A binder at this site must cover exposed aliphatic and aromatic side chains on a surface of helices and loops, while also accommodating the acidic and basic groups around them. The target was a DUF4258 domain-containing protein from Thermodesulfobacteriota (possibly one domain of the full protein), and the binder was a nanobody, numbered here sequentially along its chain. Nothing was measured in the lab: every structure was computed, and every effect was judged from the predicted interface.

Target sequence: MIEEIRKKVKTGDYRLTLHAFERCVERDISPDELKEVIISGEIIESYPEDKYGPSCLIWGMTERGRILHVQCSLNPIWIITAYDPTLNPEEWDADFKRRQ

Starting nanobody: QVQLQESGGGLVQAGGSLRLSCAASGRNFSILMMGWFRQAPGKEREFVTAITWSEDEENYADSVKGRFTISRDNAKNTAYLQMNSLKPEDTAVYYCAGAAVEVTTTGQLSFYWGQGTQVTVSS

Computed backbone of the complex, before any changes:
């Protein structure tokens, strides 16, 4: 799953939802940070029956050390949302990979 | 490289109207969407509205629904924000932002910001 997402993201074969644009701009998340997280991160949750079709939540760290979560669908690849989970530390474990 | 030029801000009395413009200029880019975000002194940046460039989709923050209208003119690469029934709490710096892809073989996504325009609504 993630290797297919990475392949398409590297070639620009993905889309951005209006909601993801809103979230990214509001929180200063750049397209480069989205790619860094998708390319180097790991899937921490899967949503096989999401409204965008099958999707997953990817955890990763940007090159500058920022932790982000990025939700992506599959076929086609949509970046559905992205956020900094450290803004809600009570919802996540110490690594920000597992819900509490 | 895309540059966003904002215009139309200023001082207006409560209940009044303003129209903001955001013109994109540059070469070798295709715009995907544009929107406005605002930030008052001491507050976090907040979403106001955004519109897709081709799919006729738009969204508004709840605080501005019914009062603000976003539109676009694709031929001029310009988005417009009509702001009606303005309230003092609408006072902020309004930033235009956009997402665009390069018209290259990679189709690389980029975000762009305007410099911001002050909107001040007096009571």
């Amino acid at each position: 799953m993630i290797e297919e997402i990475r392949k398409k993201v590297k070639t620009g074969d993905y889309r951005l939802t209006l909601h993801a644009f809103e979230r990214c701009v509001e929180r200063d998340i750049s397209p480069d940070e989205l790619k860094e997280v998708i390319i180097s991160g790991e899937i921490i949750e899967s949503y096989p029956e999401d409204k965008y079709g099958p999707s997953c939540l990817i955890w990763g760290m940007t090159e500058r050390g920022r932790i982000l979560h990025v939700q992506c669908s599959l076929n086609p690849i949509w970046i559905i949302t992205a956020y900094d989970p450290t803004l809600n530390p009570e919802e996540w474990d110490a690594d920000f990979k597992r819900r509490q | 490289q895309v540059q966003l030029q904002e215009s139309g801000g200023g001082l207006v009395q409560a209940g009044g109207s303003l129209r903001l413009s955001c013109a994109a200029s540059g070469r070798n880019f295709s715009i995907l969407m544009m929107g406005w975000f605002r930030q008052a002194p001491g507050k976090e940046r907040e979403f106001v509205t955004a519109i897709t460039w081709s799919e006729d989709e738009e969204n508004y923050a709840d605080s501005v629904k019914g009062r603000f209208t976003i539109s676009r003119d694709n031929a001029k690469n310009t988005a417009y924000l009509q702001m009606n029934s303005l309230k003092p709490e609408d006072t902020a710096v309004y930033y235009c932002a956009g997402a665009a892809v390069e018209v290259t073989t990679t189709g690389q996504l980029s975000f762009y910001w305007g410099q911001g325009t002050q909107v001040t609504v007096s009571s």

In the starting model, the nanobody's framework and CDRs lay across the target's helical L18, F21, E22, V25 and E26, and CDR3 also reached target Y14, L16 and P31. Each candidate was compared with the parent sequence, meaning the best design up to that point.

## Candidate 1: F111K

With F111K in CDR3, computed binding went down sharply. The phenylalanine had rested against target L16, F21, C24 and P31, whereas the lysine variant could not be placed reliably on the target. This largely nonpolar patch probably offered little to compensate for burying a charge.

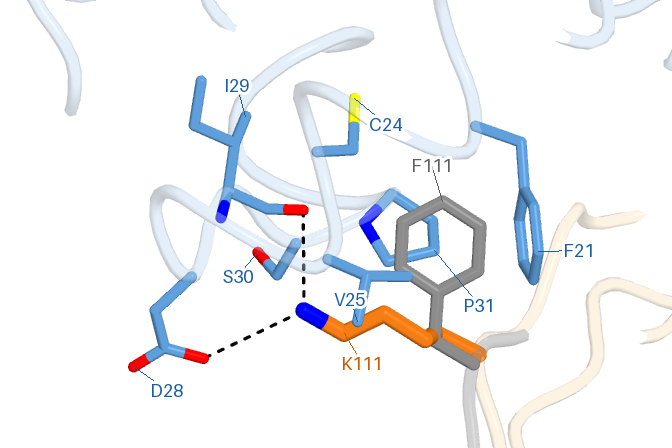
F111K near target F21, C24, V25 and P31, with the old side chain gray, the new one orange and target residues blue. Here and below, any dashes link polar atoms that lie close in one sampled model; the text goes by what most predictions agree on, which may be fewer bonds.

## Candidate 2: L109E+F111Y

L109E+F111Y, both in CDR3, was predicted to impair binding severely. E109 gave up the leucine's packing on target Y14 and P31 to contact target L16 and hydrogen-bond to its backbone. Y111 stayed in the same patch but lost target F21, and framework R45 lost its salt bridge to target D28. Added polarity may have been costly at either position.

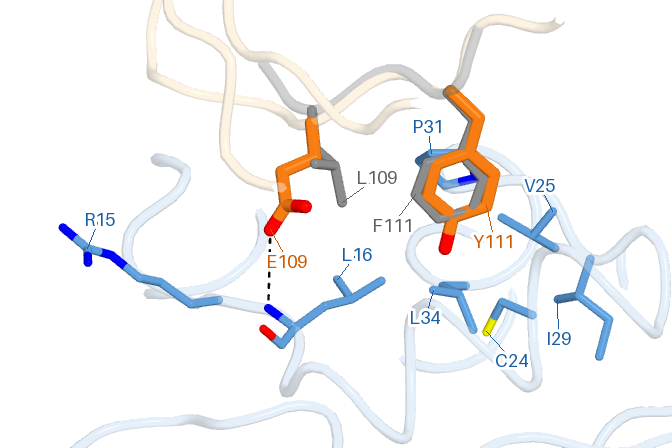
L109E+F111Y beside target L16, C24, V25 and P31.

## Candidate 3: E58I+N59Y

Predicted affinity was lower for the CDR2 pair E58I+N59Y. Position 58 only grazed target L18 with either side chain, while Y59 replaced the asparagine's hydrogen bond to target E22 with packing. Framework F37 lost target E22 and E26, and F47 lost its backbone hydrogen bond to E26. New contacts with target Y14 and R15 apparently did not make up for this.

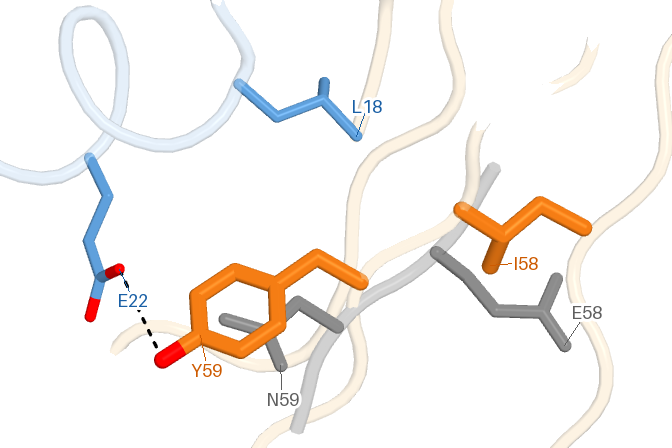
E58I+N59Y with target L18 and E22.

## Candidate 4: M33W+G35V

M33W+G35V in CDR1 brought a large drop in computed binding. M33 had covered target L16, L18 and F21, and G35 had just brushed F21. No trustworthy complex emerged for the variant. Enlarging both residues may have crowded the space over F21, though neither change was tested alone.

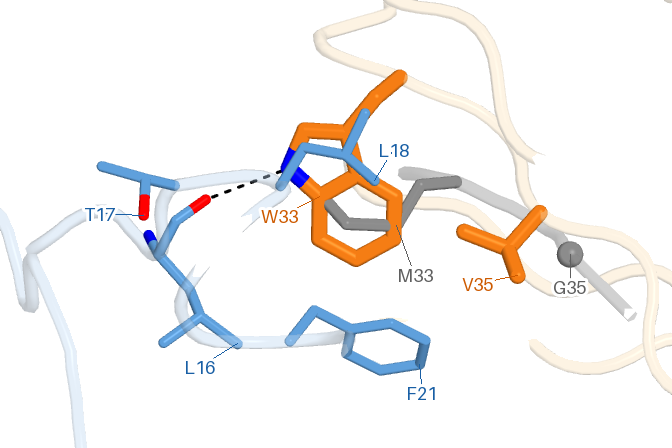
M33W+G35V near target L16, T17, L18 and F21.

## Candidate 5: G35R+F111L

For G35R+F111L, predicted affinity was far lower. The arrangement of the complex became uncertain, leaving no new contacts to interpret. The pair put a long, charged side chain beside target F21 and removed the aromatic ring that had packed on it. Either could have been responsible.

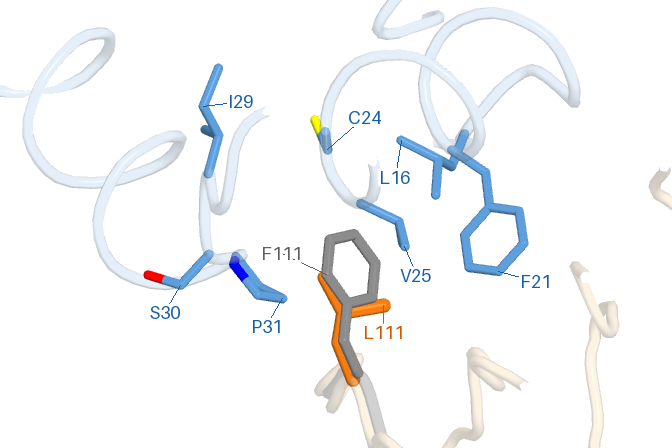
F111L, overlaid on the parent's pose, among target L16, F21, C24 and P31.

## Candidate 6: A97L+F111K

Computed binding fell steeply with A97L+F111K in CDR3. A97 had made only glancing contact with target F21 and V25, and the variant again had no dependable binding mode. F111K had done as much alone, so this showed only that the leucine did not rescue it.

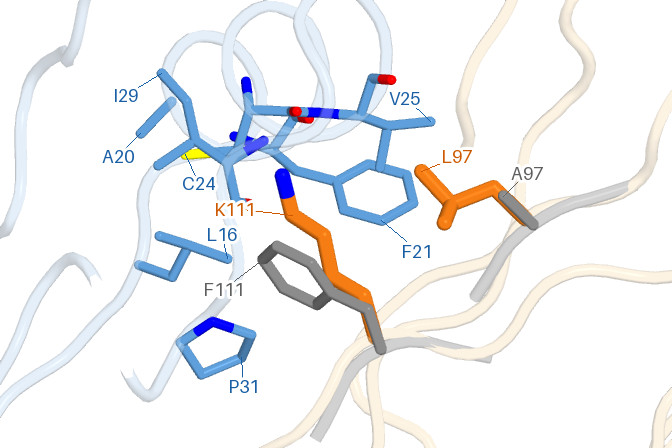
A97L+F111K, overlaid on the parent's pose, near target F21, C24, V25 and P31.

## Candidate 7: E57D+L109Y

E57D+L109Y left computed binding about the same. In CDR2, the shorter D57 largely withdrew from target L18. Y109 kept the leucine's contacts with target Y14 and P31 and added R15 and L16. There was evidently room for a ring at 109, although a gain there might have been offset at 57. The starting sequence remained the parent.

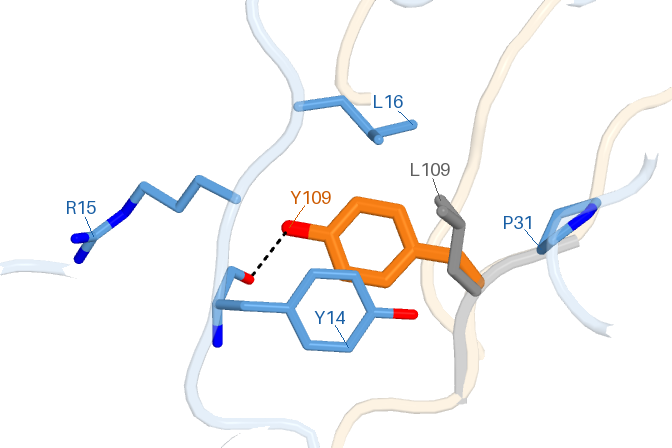
L109Y beside target Y14, R15, L16 and P31.

## Candidate 8: L32E+M33H

The CDR1 pair L32E+M33H was predicted to improve binding. L32 had no lasting contact with the target, but E32 formed a salt bridge with target R15. H33 kept the methionine's packing on target L18 and F21 and hydrogen-bonded to the backbone of L16. Elsewhere, binder Q108 gained a hydrogen bond to target K35, and F37 lost target E22.

Both new side chains found polar partners at the edge of the nonpolar patch, which plausibly explained the gain, though their shares could not be separated. This candidate became the parent sequence.

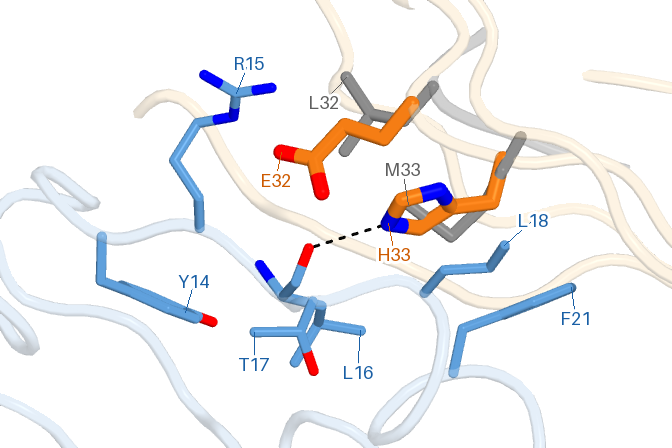
L32E+M33H with target R15, L16, L18 and F21.

## Candidate 9: G35D+L109I

Predicted affinity was much lower with G35D+L109I. D35 packed on target F21 but brought its negative charge close to target E22. I109 held only target Y14, where leucine had also reached L16 and P31. The hydrogen bonds from binder H33 and R45 to the target backbone disappeared too. Charge repulsion was a likely contributor, possibly compounded by the thinner packing.

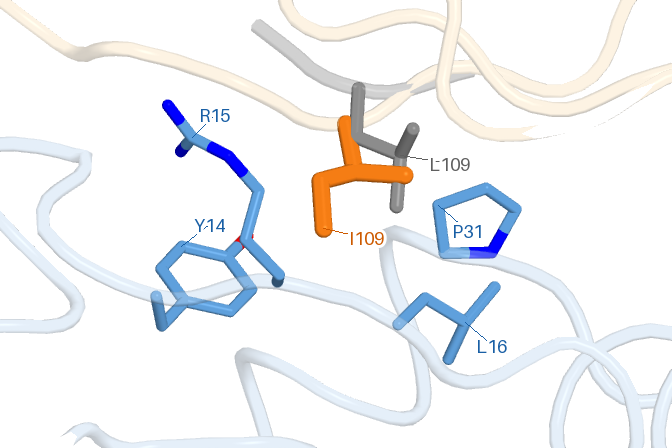
L109I near target Y14, R15, L16 and P31.

## Candidate 10: G35L+L109V

G35L+L109V made no appreciable difference to predicted affinity. Unlike the glycine, L35 packed on target F21, E22 and V25, while V109 kept target Y14 and L16 but lost P31. Binder Q108 gained hydrogen bonds to target V9, K10 and Y14, but F37 and F47 lost contacts with target E26, and R45 its salt bridge to target D28. Position 35 could therefore hold an uncharged side chain in this pairing. The parent was kept.

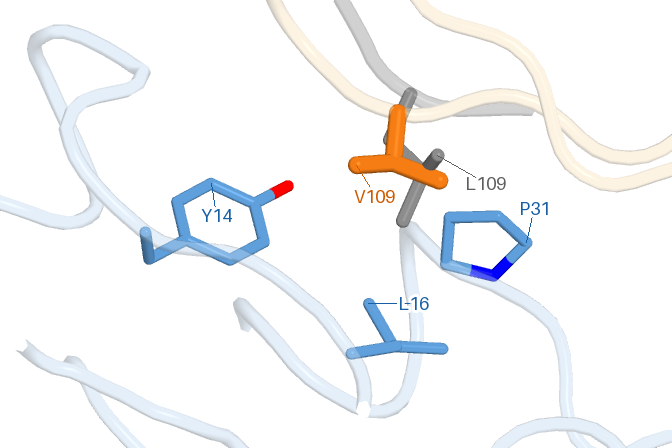
L109V with target Y14, L16 and P31.

## Candidate 11: V101W

Computed binding went up with V101W in CDR3. The valine had made no persistent contact, whereas the tryptophan lay against target G12 and Y14. Binder E32 also gained packing on target L16, H33 on target T17, and E55 formed a salt bridge with target R15.

This single change could take the credit. Glycine leaves the backbone exposed, so the broad indole probably found a flat surface beside the tyrosine and helped seat the neighboring loops. The new parent sequence carried L32E+M33H+V101W.

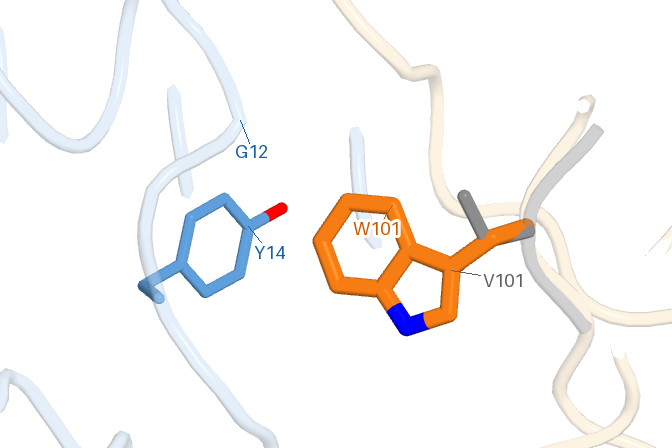
V101W against target G12 and Y14.

## Candidate 12: N59L+G107Y

With N59L+G107Y, predicted affinity held steady. L59 traded the hydrogen bond to target E22 for packing on both L18 and E22, and Y107 in CDR3 only skimmed target T11 and G12. Binder E32 lost packing on target L16, and T52 on target L18. The hydrogen bond at 59 thus seemed dispensable here. Neither change was retained.

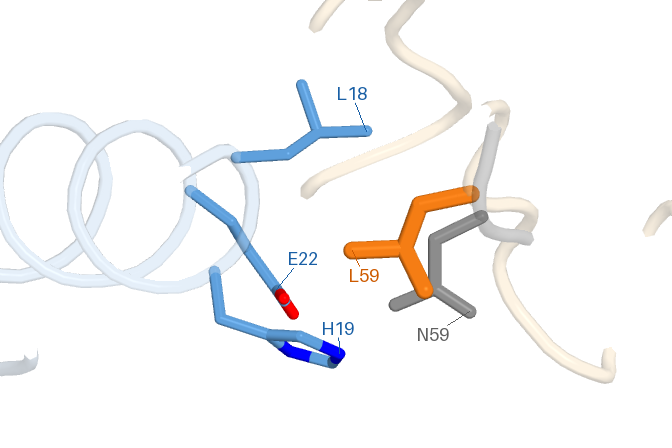
N59L near target L18, H19 and E22.

## Candidate 13: S30I+S54D

S30I+S54D had no clear effect on computed binding. Position 30 in CDR1 stayed clear of the target. In CDR2, D54 turned a marginal contact with target R15 into a salt bridge, but binder E55 lost its own bridge to that arginine. One acid seemed simply to replace another, and the parent stood.

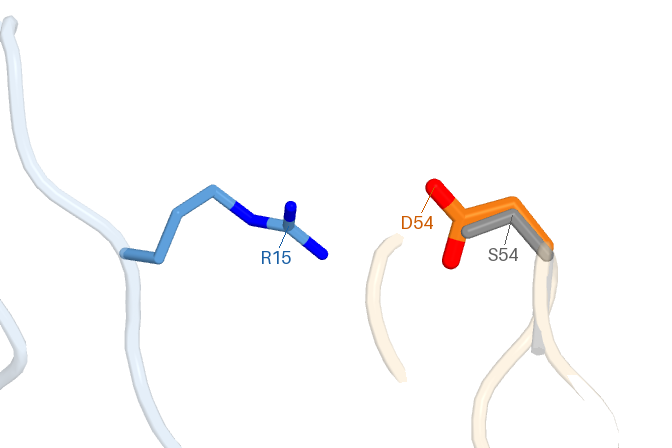
S54D beside target R15.

## Candidate 14: S54D+G107P

Predicted affinity was essentially unchanged by S54D+G107P. D54 again took over the salt bridge to target R15 from binder E55, and P107, like the glycine, hardly met the target. The repeated exchange suggested that R15, already paired with binder E32, had little more to offer another acid. The pair was not carried forward.

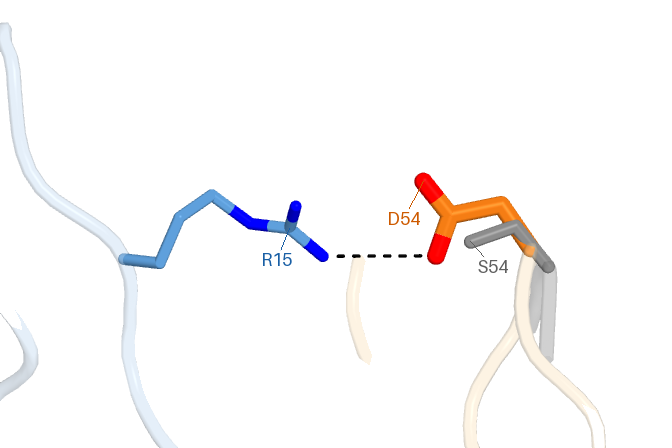
S54D with target R15.

## Candidate 15: E55Y+A97M

Computed binding stayed level with E55Y+A97M. Y55 gave up the salt bridge to target R15 and packed on target W78, while M97 firmed up the alanine's faint contacts with target F21 and V25. Binder F47 lost its backbone hydrogen bond to target E26, and A50 lost target L18. Gains and losses may have cancelled, and the parent was kept.

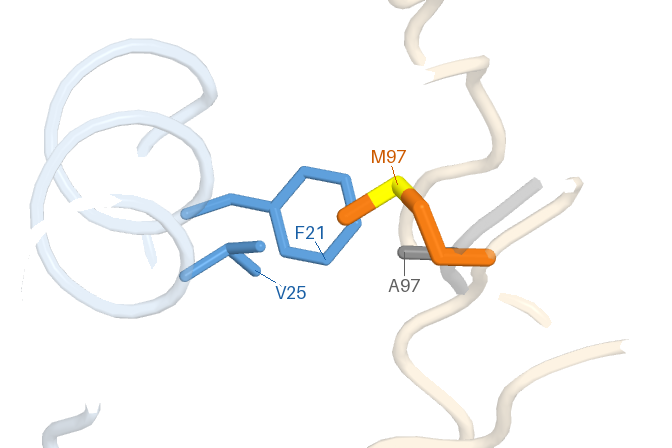
A97M next to target F21 and V25.

## Candidate 16: E32Y+W101Y

E32Y+W101Y was predicted to impair binding. Y32 still packed on target R15 and L16, but without the glutamate's salt bridge or its hydrogen bond to the L16 backbone. Y101 lost the tryptophan's packing on target G12 and Y14, only brushing that loop, and binder E55 also let go of R15. The decline fitted the earlier gains at these positions without showing which change mattered more.

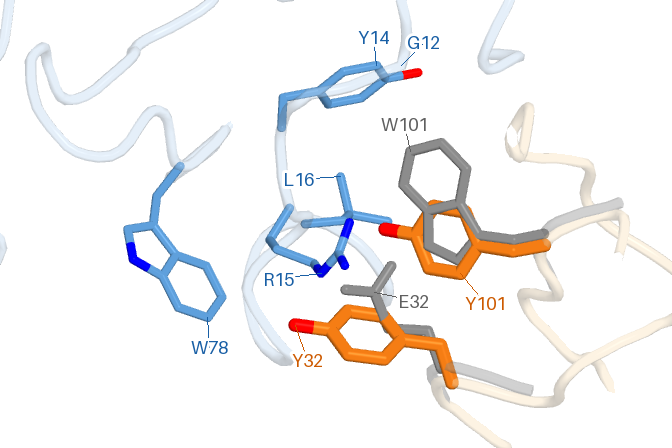
E32Y+W101Y near target G12, Y14, R15 and L16.

## Candidate 17: L109H

L109H sent computed binding sharply down. The leucine had packed on target L16 and P31. The histidine kept P31 but left L16 for target Y14, packing on it and hydrogen-bonding to its backbone. Binder W101 lost both target G12 and Y14, and T52 lost target L18. The histidine may have displaced the tryptophan, at a cost that one new hydrogen bond could not repay.

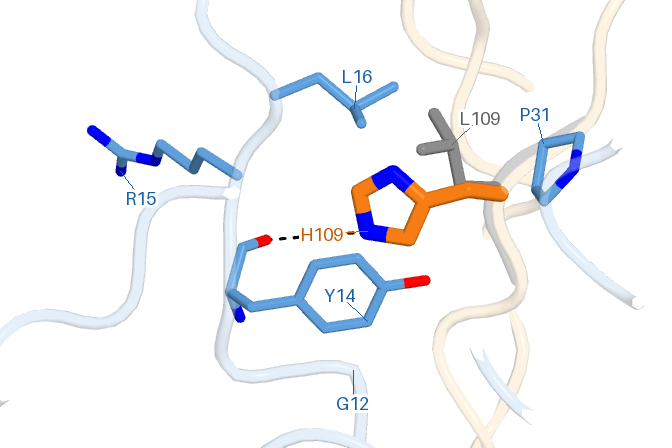
L109H among target G12, Y14, L16 and P31.

## The resulting design

The best design was candidate 11, carrying L32E+M33H+V101W. It had a confidently modelled interface and higher predicted affinity than the starting nanobody.

Final sequence: QVQLQESGGGLVQAGGSLRLSCAASGRNFSIEHMGWFRQAPGKEREFVTAITWSEDEENYADSVKGRFTISRDNAKNTAYLQMNSLKPEDTAVYYCAGAAWEVTTTGQLSFYWGQGTQVTVSS

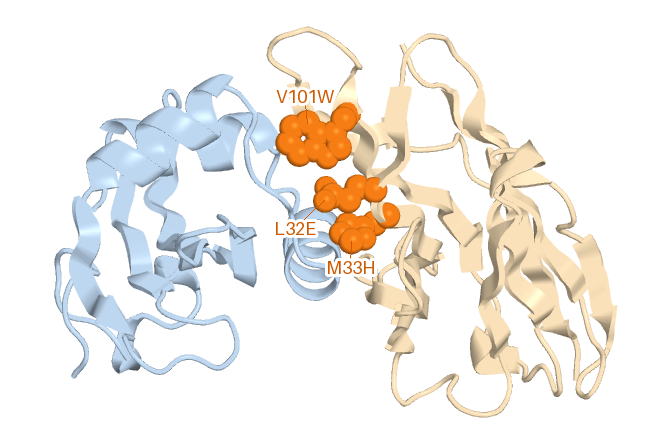
The whole final complex, with the target pale blue, the binder pale orange and side chains that differ from the start as orange spheres.

## What this target wants

The predictions favored nonpolar cover for target L16, F21, C24, V25 and P31, supplied mainly by binder F111 and L109, with framework F37 and W113 on V25. Every candidate that replaced F111 did much worse, though only lysine was tested alone. Leucine suited 109, and tyrosine and valine were tolerated in pairs. Binder A50, T52 and E57 covered target L18, while R45, F47 and N59 held the target's E22 to E26 stretch.

The predicted gains came along the target loop from G12 to T17. There the models favored an acid at binder 32 for target R15, together with a histidine at 33 that could both pack and hydrogen-bond to the backbone, and a tryptophan at 101 over target G12 and Y14.

The predictions argued against lysine at 111, histidine at 109 and, less certainly because the changes were paired, charge at 35 or 109 and enlarging 33 and 35 together. Candidates with another acid near target R15, or with more packing from 35, 59 or 97, brought no computed gain.